# Mutating a minibinder against a CheW-like domain

The target is a CheW-like domain-containing protein from Hyphomicrobiales.

Target sequence: MTGTPIQTAQGVEPQEFIAFHVGEQTYCIDIITVREIRGWTPATPLPHAPSFVRGVINLRGSVLPVVDLAARLGLPIKEPTARHAVIVVQSNGQIVGLLVEAVSNIMTIAPDAIQPTPEVASELSKSFIQGIVAADQQVISVLIVRNLLPESLQLAA

Starting binder sequence: RYRYYFTVYVYDGDGNQFEYTLNDDDDDDDFFFTPSAIDDIFDGLSDPVVFFFVFDDDDDDDDGDDGYRNLRKKYRRILRYFILAFIRRRQQ

This is the structural model for those sequences.
């Protein structure tokens, strides 16, 4: 297999995004990065992990870190409930769980519908956001999955 | 001889595993993973967990390989159906 996954024709077609809530904000990611979605179960704390890593979970014999997306984005952190979900994503050869408050919908977004992030709230959030989409009287932030992942994280597996 | 494929694993709360492999040459896999069939999977299982493996290479160039594009489209479509089924169950 010799191909690069990134092609210009791929960037033109509308793509599906999974939308979810963190606090009062709605975010989305391209479903092509999604490998699994499941309900929240407590993570085993990981010593010396970044503060936005809640811990690790055992997924059928594989250990993967869980990123608390509220913490990653610099938003208020809440204790997870049974309504929280973990979206398992793969990017840059890493598999990571993203803890979100609620998964709400799938939406189709054309690449040219993604607008630049406005003069925005925080520098931290800006590094994770590809752009915004206006839908149904709300603003949805499109996340850059590869930027959400913990850097050089050592797993206890 | 398939260059590209992915596998759908479906688990239930009782530990049963179901495995389906889809490839870039087979247009019949939509027959097996319709939205209604996926809803039936969720309704028939206690606490289903759905995950996908993409046996993907991060090779630099697909060189216009339509099989890879077709597989990505299949992956997105099937994954969308599973995600929608998951969302519907949690909203009830």
């Amino acid at each position: 297999m010799t191909g690069t996954p990134i092609q210009t024709a791929q960037g033109v077609e509308p793509q599906e995004f999974i939308a979810f809530h963190v606090g009062e904000q709605t975010y989305c990611i391209d479903i092509i990065t999604v490998r699994e979605i499941r309900g929240w179960t407590p993570a085993t704390p990981l010593p010396h992990a970044p503060s936005f890593v809640r811990g690790v979970i055992n997924l059928r014999g594989s250990v993967l870190p869980v990123v608390d997306l509220a913490a990653r984005l610099g938003l208020p952190i809440k204790e997870p409930t049974a309504r929280h979900a973990v979206i398992v994503v793969q990017s840059n050869g890493q598999i990571v769980g993203l803890l979100v408050e609620a998964v709400s919908n799938i939406m189709t977004i054309a690449p040219d519908a993604i607008q630049p992030t406005p003069e925005v709230a925080s520098e931290l959030s800006k590094s994770f956001i590809q752009g915004i989409v206006a839908a149904d009287q709300q603003v949805i932030s499109v996340l850059i999955v590869r930027n959400l992942l913990p850097e050089s994280l050592q797993l206890a597996a | 001889r398939y260059r590209y494929y992915f596998t759908v694993y479906v688990y239930d709360g009782d530990g049963n595993q179901f495995e389906y492999t889809l490839n870039d040459d087979d247009d019949d896999d939509d027959f097996f993973f319709t939205p209604s069939a996926i809803d039936d999977i969720f309704d028939g299982l206690s606490d289903p967990v759905v995950f996908f493996f993409v046996f993907d290479d991060d090779d630099d160039d697909d060189d216009g390989d339509d099989g890879y594009r077709n597989l990505r489209k299949k992956y997105r479509r099937i994954l969308r159906y599973f995600i929608l089924a998951f969302i519907r169950r949690r909203q009830q």

Nobody has measured binding here; every structure and outcome is a computed prediction.

## 1. D57S and L79Y

Are the binder mutations D57S and L79Y an improvement or a regression in predicted binding? A large regression, so the starting design remains the parent. L79, on the binder's third helix, rests against target I31 and V34, while binder loop residue D57 has no lasting contact. The variant cannot be placed reliably on the target. Tyrosine may be too bulky for the leucine's niche, but the two mutations are not separated.

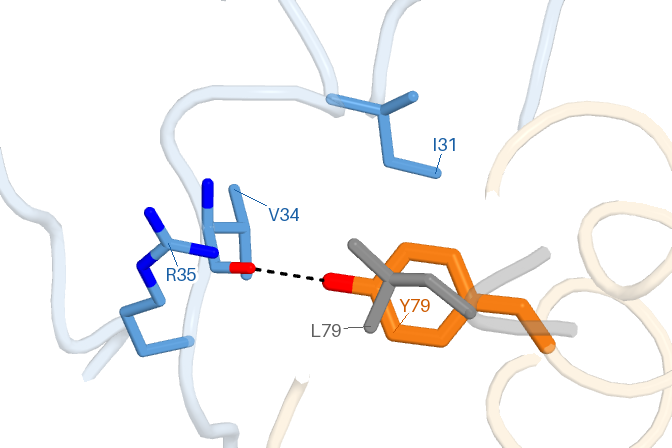
L79Y beside target I31, V34 and R35, with the old side chain in gray, the new one in orange and target residues in blue. Dashes in these pictures mark polar contacts in a single prediction; a bond that most other predictions lack is treated as absent in the text.

## 2. G44L

Would G44L disrupt binding? No, it enhances predicted binding and is carried forward. Position 44 lies in the binder's second helix, where neither residue steadily touches the target, so contacts do not explain the gain. Leucine generally suits a helix better than glycine and may steady the fold.

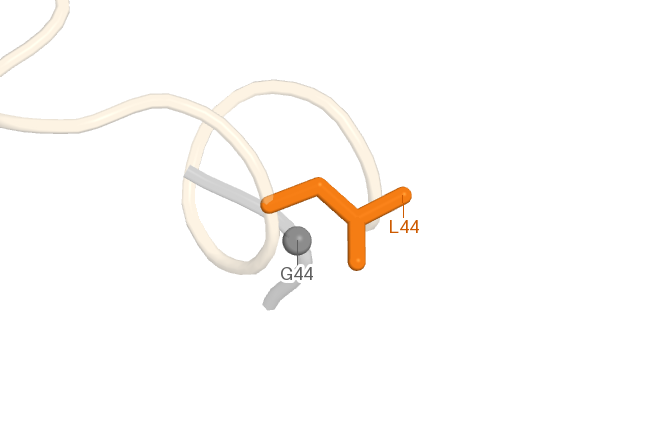
G44L, with no target residue near enough to draw.

## 3. F52T, G64D and L79K

Are F52T, G64D and L79K tolerated without loss of affinity? Yes, predicted affinity even improves, and all three join the parent. Binder K79 keeps leucine's packing against target I31 and V34 and adds hydrogen bonds to the backbone of target I31, I32 and V34. Lysine suits such a site, with a greasy stem and a tip that can reach carbonyl oxygens.

On the binder's third strand, T52 trades phenylalanine's packing on target R35 for a hydrogen bond to its backbone and contact with target E36. Binder F53 gains backbone pairing with target R35, while binder Y75 loses its hydrogen bonds to target V34 and R35. Binder loop position 64 stays out of contact. The credit belongs to the set.

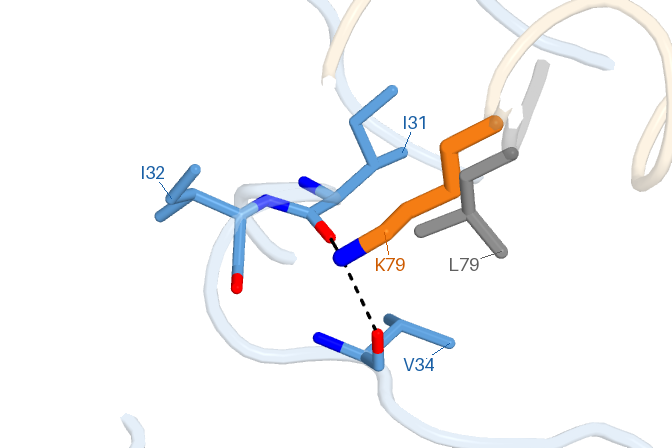
L79K with target I31, I32 and V34.

## 4. I83L and F86W

Do I83L and F86W improve on the parent or fall behind it? They improve modelled binding, and both are kept. On the binder's third helix, L83 retains target I31, I37 and I106 but gives up I18. The larger ring of binder W86 keeps target I37 and R38 and also reaches V103, while binder I87 gains target I106. The pair probably covers this largely hydrophobic surface better.

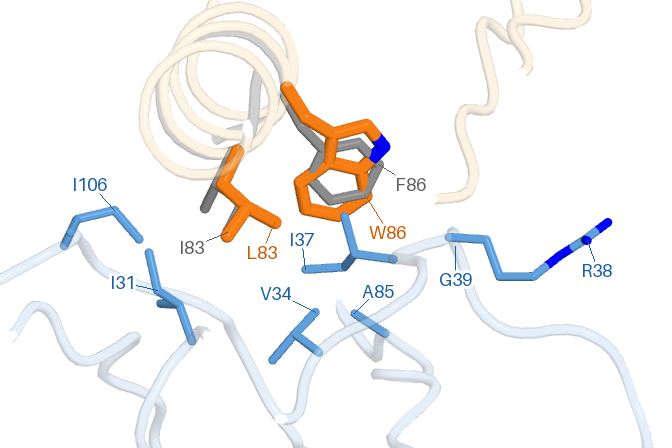
I83L and F86W among target I31, V34, I37, R38, G39, A85 and I106.

## 5. Y11L

Would Y11L disrupt binding? Yes, predicted binding weakens, and the parent stands. Y11, on the binder's first strand, lies against target R60, whereas leucine finds no steady partner. Binder R76 also loses its hydrogen bond to target Q15. An aromatic ring offers arginine a broad face, which the shorter leucine presumably cannot replace.

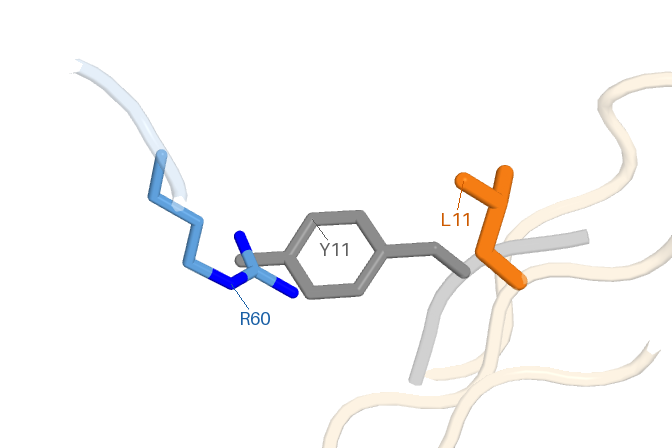
Y11L beside target R60.

## 6. R76W

Is R76W tolerated without loss of affinity? No, predicted affinity falls sharply, and arginine stays. From the binder's third helix, R76 forms salt bridges with target E16 and D30 and hydrogen bonds with target Q15 and the E16 backbone. Tryptophan lies against target Q15, E16, I31 and I32 but makes none of those polar links. Bulk appears a poor substitute for positive charge beside this acidic patch.

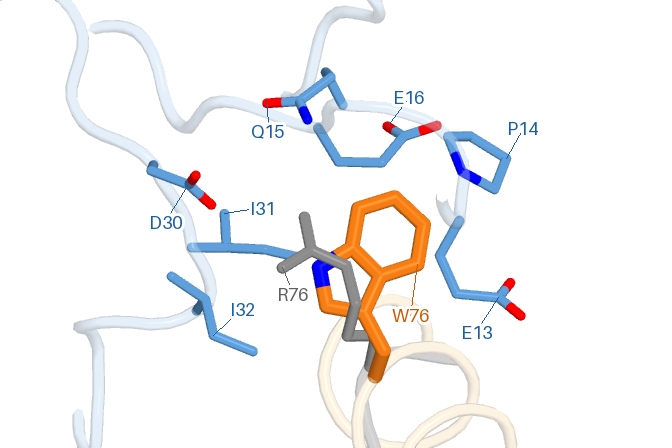
R76W with target residues including Q15, E16, D30, I31 and I32.

## 7. F53L and L83N

Is the variant with F53L and L83N a step forward or back? A long step back in computed binding, so it is dropped. Binder F53 pairs with the backbone of target R35, and L53 loses that hold. Binder N83 touches target I18 and I37 but lets go of I31 and I106. A loosened strand, a polar amide among isoleucines, or both could be responsible.

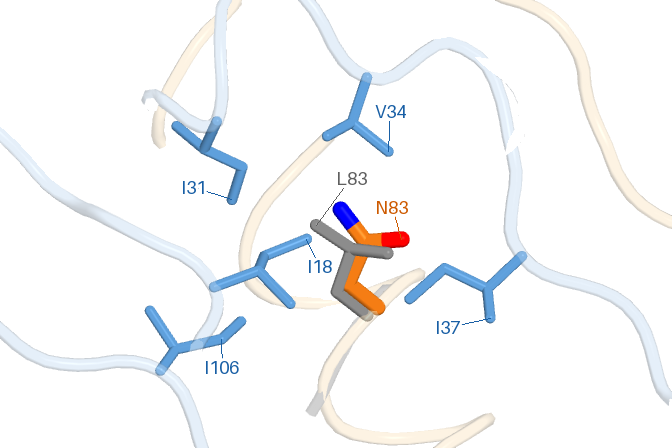
L83N among target I18, I31, V34, I37 and I106.

## 8. F51P and L84E

Would F51P and L84E disrupt binding? No, they enhance it in the prediction, and this variant becomes the parent. Binder P51, on the third strand, touches target I37 as phenylalanine does, and binder E84, on the third helix, keeps leucine's contact with target I106. The new contact is between binder V50 and target R38. Proline might hold the strand in a useful shape, and glutamate might suit a partly exposed edge, but neither is tested alone.

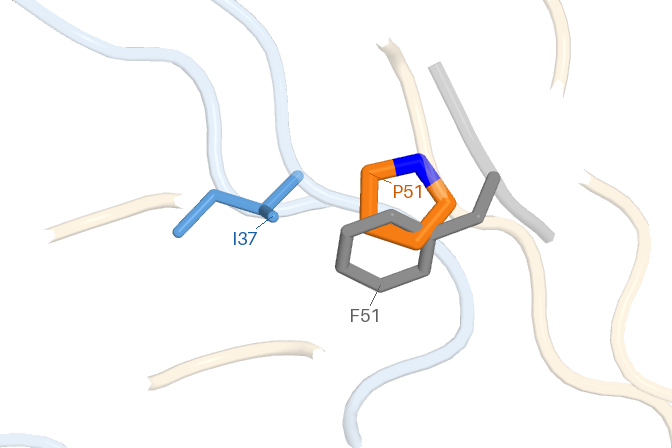
F51P beside target I37.

## 9. Y75M

Can the binder take Y75M without losing affinity? No, the predicted loss is large, and the parent is retained. Either side chain reaches target I32 from the third helix. The differences appear along the binder's third strand, where V50, P51 and T52 lose their packing on target R38, I37 and E36, respectively. The tyrosine ring may help keep helix and strand aligned.

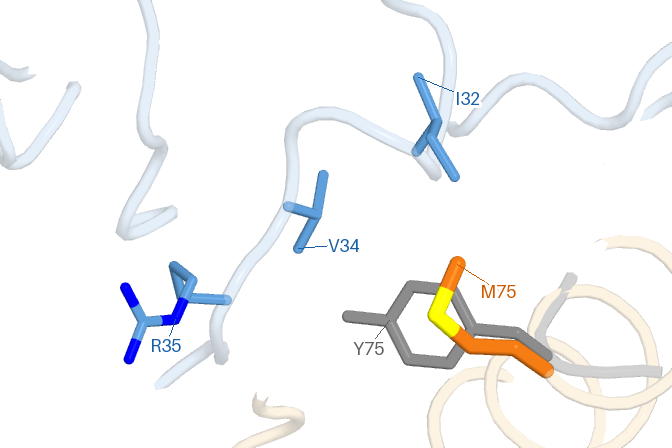
Y75M with target I32, V34 and R35.

## 10. V50N

Is V50N an improvement or a regression? A regression in predicted binding, so valine stays. Binder V50 nestles against target E36 and R38, while asparagine only grazes target G39, and binder P51 loses target I37. Valine favors strands and can lie along the carbon stems of charged residues; asparagine probably does both jobs less well.

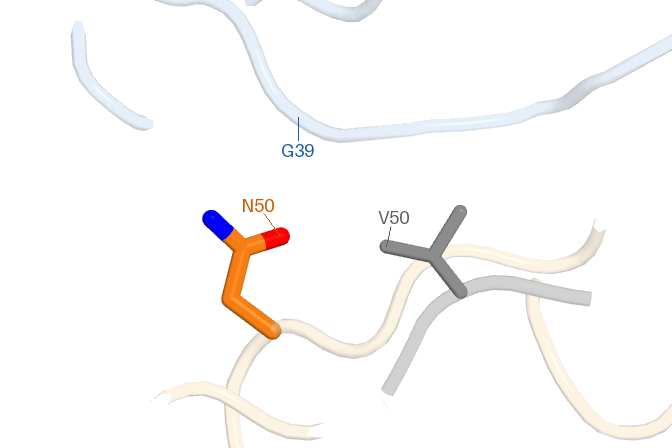
V50N near target G39, with the old binder overlaid on the new pose.

## 11. V50N and R80K

Would V50N together with R80K disrupt binding? Yes, modelled binding suffers badly, and neither is kept. On the binder's third helix, K80 touches target E16 and I106 just as arginine does. The strand, however, shifts: binder N50 hydrogen-bonds to the backbone of target G39, and binder F53 pairs with target I37 instead of R35. The loss exceeds that of V50N alone, suggesting that lysine adds a cost in this setting.

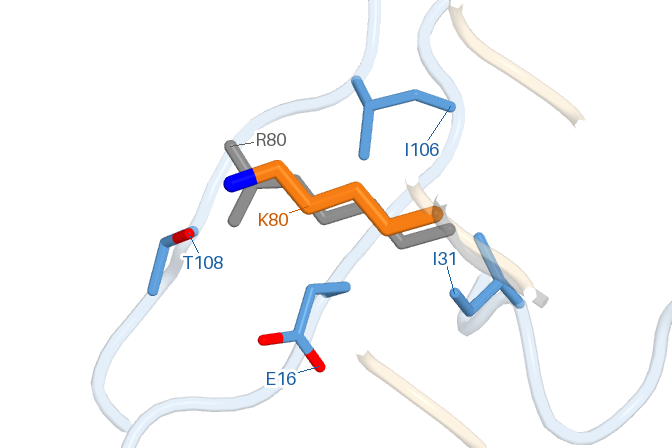
R80K with target E16, I31, I106 and T108.

## 12. D12Y and F31E

Are D12Y and F31E tolerated? No, expected affinity drops steeply, and the parent stands. These positions, in the binder's first strand and first helix, have no steady target contact before or after. Yet binder V50, P51 and T52 lose packing on target R38, I37 and E36, and T52 gains a hydrogen bond to target R60. A disturbance of the binder's own fold may be spreading to the interface.

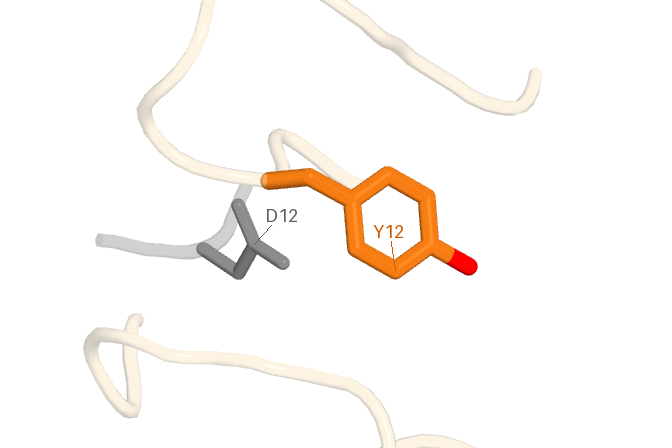
D12Y, with no target residue within drawing range.

## 13. Y75M and R80K

Does combining Y75M with R80K move binding forward or back? Far back in the prediction, and the pair is discarded. Binder M75 still meets target I32, while binder K80 keeps target I106 but loses E16. The same strand packing disappears as in round 9, so Y75M could be enough to account for the loss.

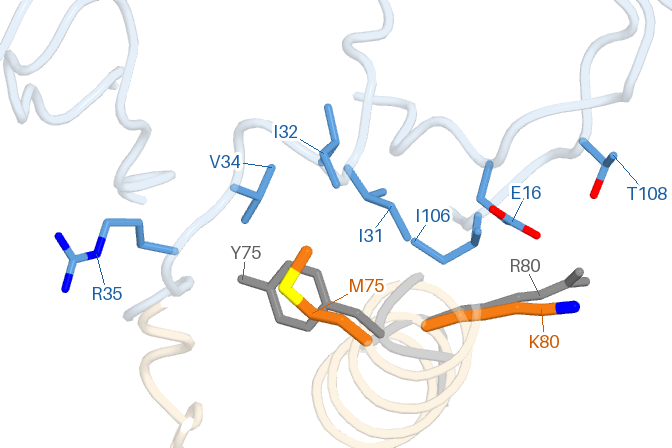
R80K and Y75M with target E16, I31, I32, V34, R35, I106 and T108.

## 14. F6L and R80K

Would F6L with R80K disrupt binding? Yes, predicted binding is much weaker, and the parent is unchanged. Position 6, on the binder's first strand, has no lasting target contact with either residue. Binder K80 this time keeps target E16 and loses I106. That modest change hardly explains the result; F6 may support the fold, though this round cannot assign blame.

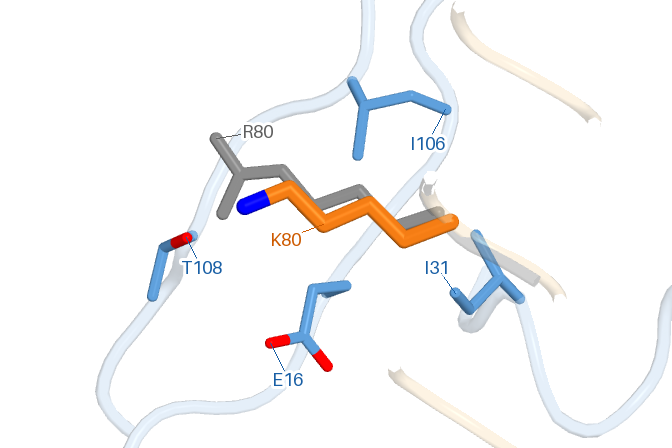
R80K beside target E16, I31, I106 and T108.

## 15. G13D

Is G13D tolerated without loss of affinity? No, computed affinity falls a long way, so glycine stays. Neither residue in this binder loop holds on to the target. Nevertheless, binder Y11 and T52 gain hydrogen bonds to target R60, binder V50 pairs with the backbone of target I37, and strand packing on target E36, I37 and R38 is lost. Glycine may permit a turn that aspartate strains, and the new hydrogen bonds evidently do not compensate.

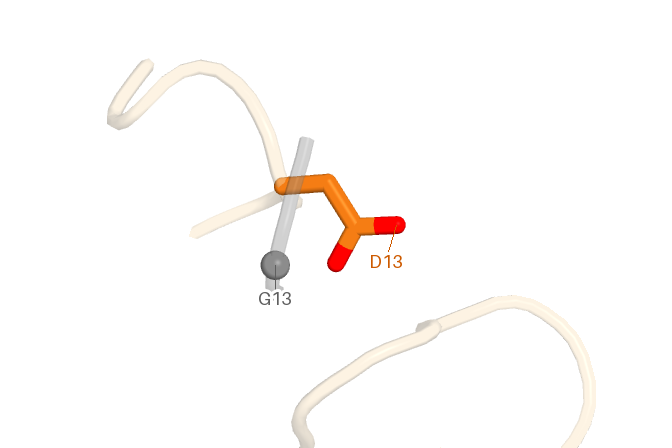
G13D, with no target residue close enough to show.

## 16. R76L and L83I

Are R76L and L83I an improvement or a regression? A large regression in predicted binding, and both are left behind. Binder L76 sits against target I31 and I32, without arginine's polar links to target Q15, E16 and D30. Binder I83 keeps leucine's partners and adds target I18, while the strand's contacts rearrange. Given round 6, losing the arginine is the likelier cause, though it is not isolated here.

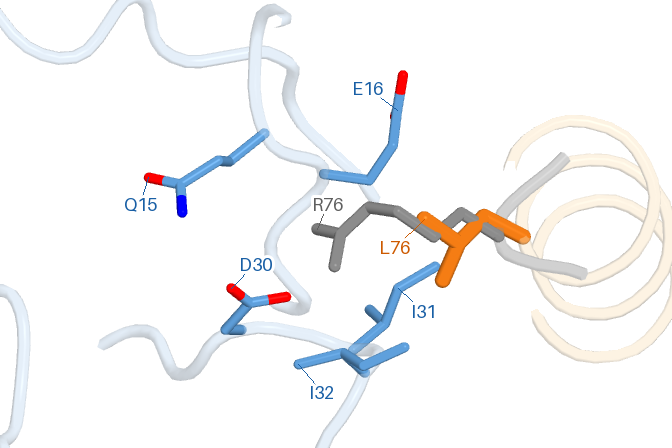
R76L with target Q15, E16, D30, I31 and I32.

## 17. D43R, R72L and R80K

Would D43R, R72L and R80K disrupt binding? No, predicted binding looks undisturbed, but without a gain the parent stays. Binder position 43, in the second helix, remains out of contact, and binder position 72, in the third, only brushes target I32 either way. Binder K80 keeps both target E16 and I106. Lysine can therefore be accommodated in some combinations, which cautions against blaming it for every loss it accompanies.

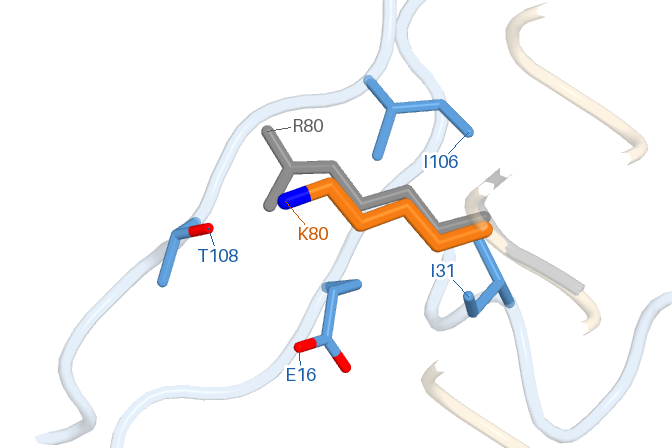
R80K near target E16, I31, I106 and T108.

## 18. R69K

Is R69K tolerated without loss of affinity? No, predicted affinity declines, and arginine is retained. R69, in the binder's third helix, just skims target Q10, and lysine makes no steady contact. The charge is unchanged, so arginine's reach may matter, but so faint a contact is a thin explanation.

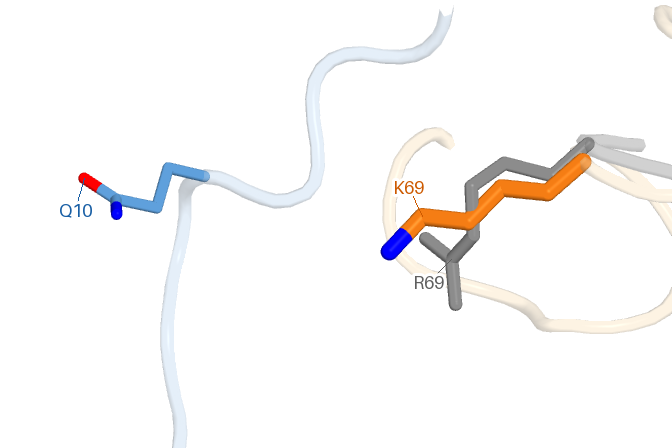
R69K near target Q10.

## What the target asks of a binder

The best design is the parent from round 8, carrying G44L, F51P, F52T, G64D, L79K, I83L, L84E and F86W. It is predicted to bind far better than the starting design, and its interface is modelled with confidence.

Final binder sequence: RYRYYFTVYVYDGDGNQFEYTLNDDDDDDDFFFTPSAIDDIFDLLSDPVVPTFVFDDDDDDDDDDDGYRNLRKKYRRIKRYFLEAWIRRRQQ

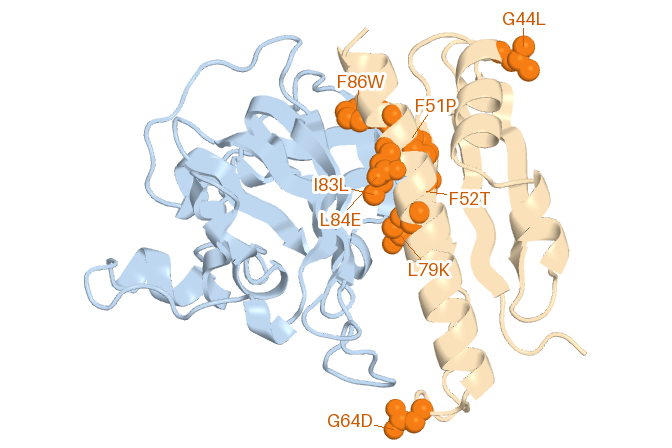
The final complex, with the target in pale blue, the binder in pale orange and side chains that differ from the start as orange spheres.

The predictions favor a helix with a hydrophobic center and polar anchors. Binder L83, W86 and I87 together cover target I31, I37, V103 and I106, with leucine and tryptophan preferred as a pair. Binder R76 supplies positive charge to target E16 and D30, and binder K79 combines a slim stem with hydrogen bonds to the backbone of target I31, I32 and V34. Binder R90 and Q91 also bond to target backbone, although they, like I87, are never varied.

Beside the helix, the predictions favor a strand lying along target R35 to R38: small, nonpolar binder V50 and P51 for packing, T52 for a hydrogen bond to target E36, and F53 for backbone pairing with target R35. Tyrosine is preferred at binder positions 11 and 75, against target R60 and I32.

They disfavor hydrophobic replacements for binder R76, methionine at 75, asparagine at 50 and lysine at 69. Tyrosine at binder position 79 and asparagine at 83 are suspect, though each appears only alongside another mutation. Positions away from the target also count: the predictions favor binder L44 and G13, and most variants that disturb the strand's packing fare poorly.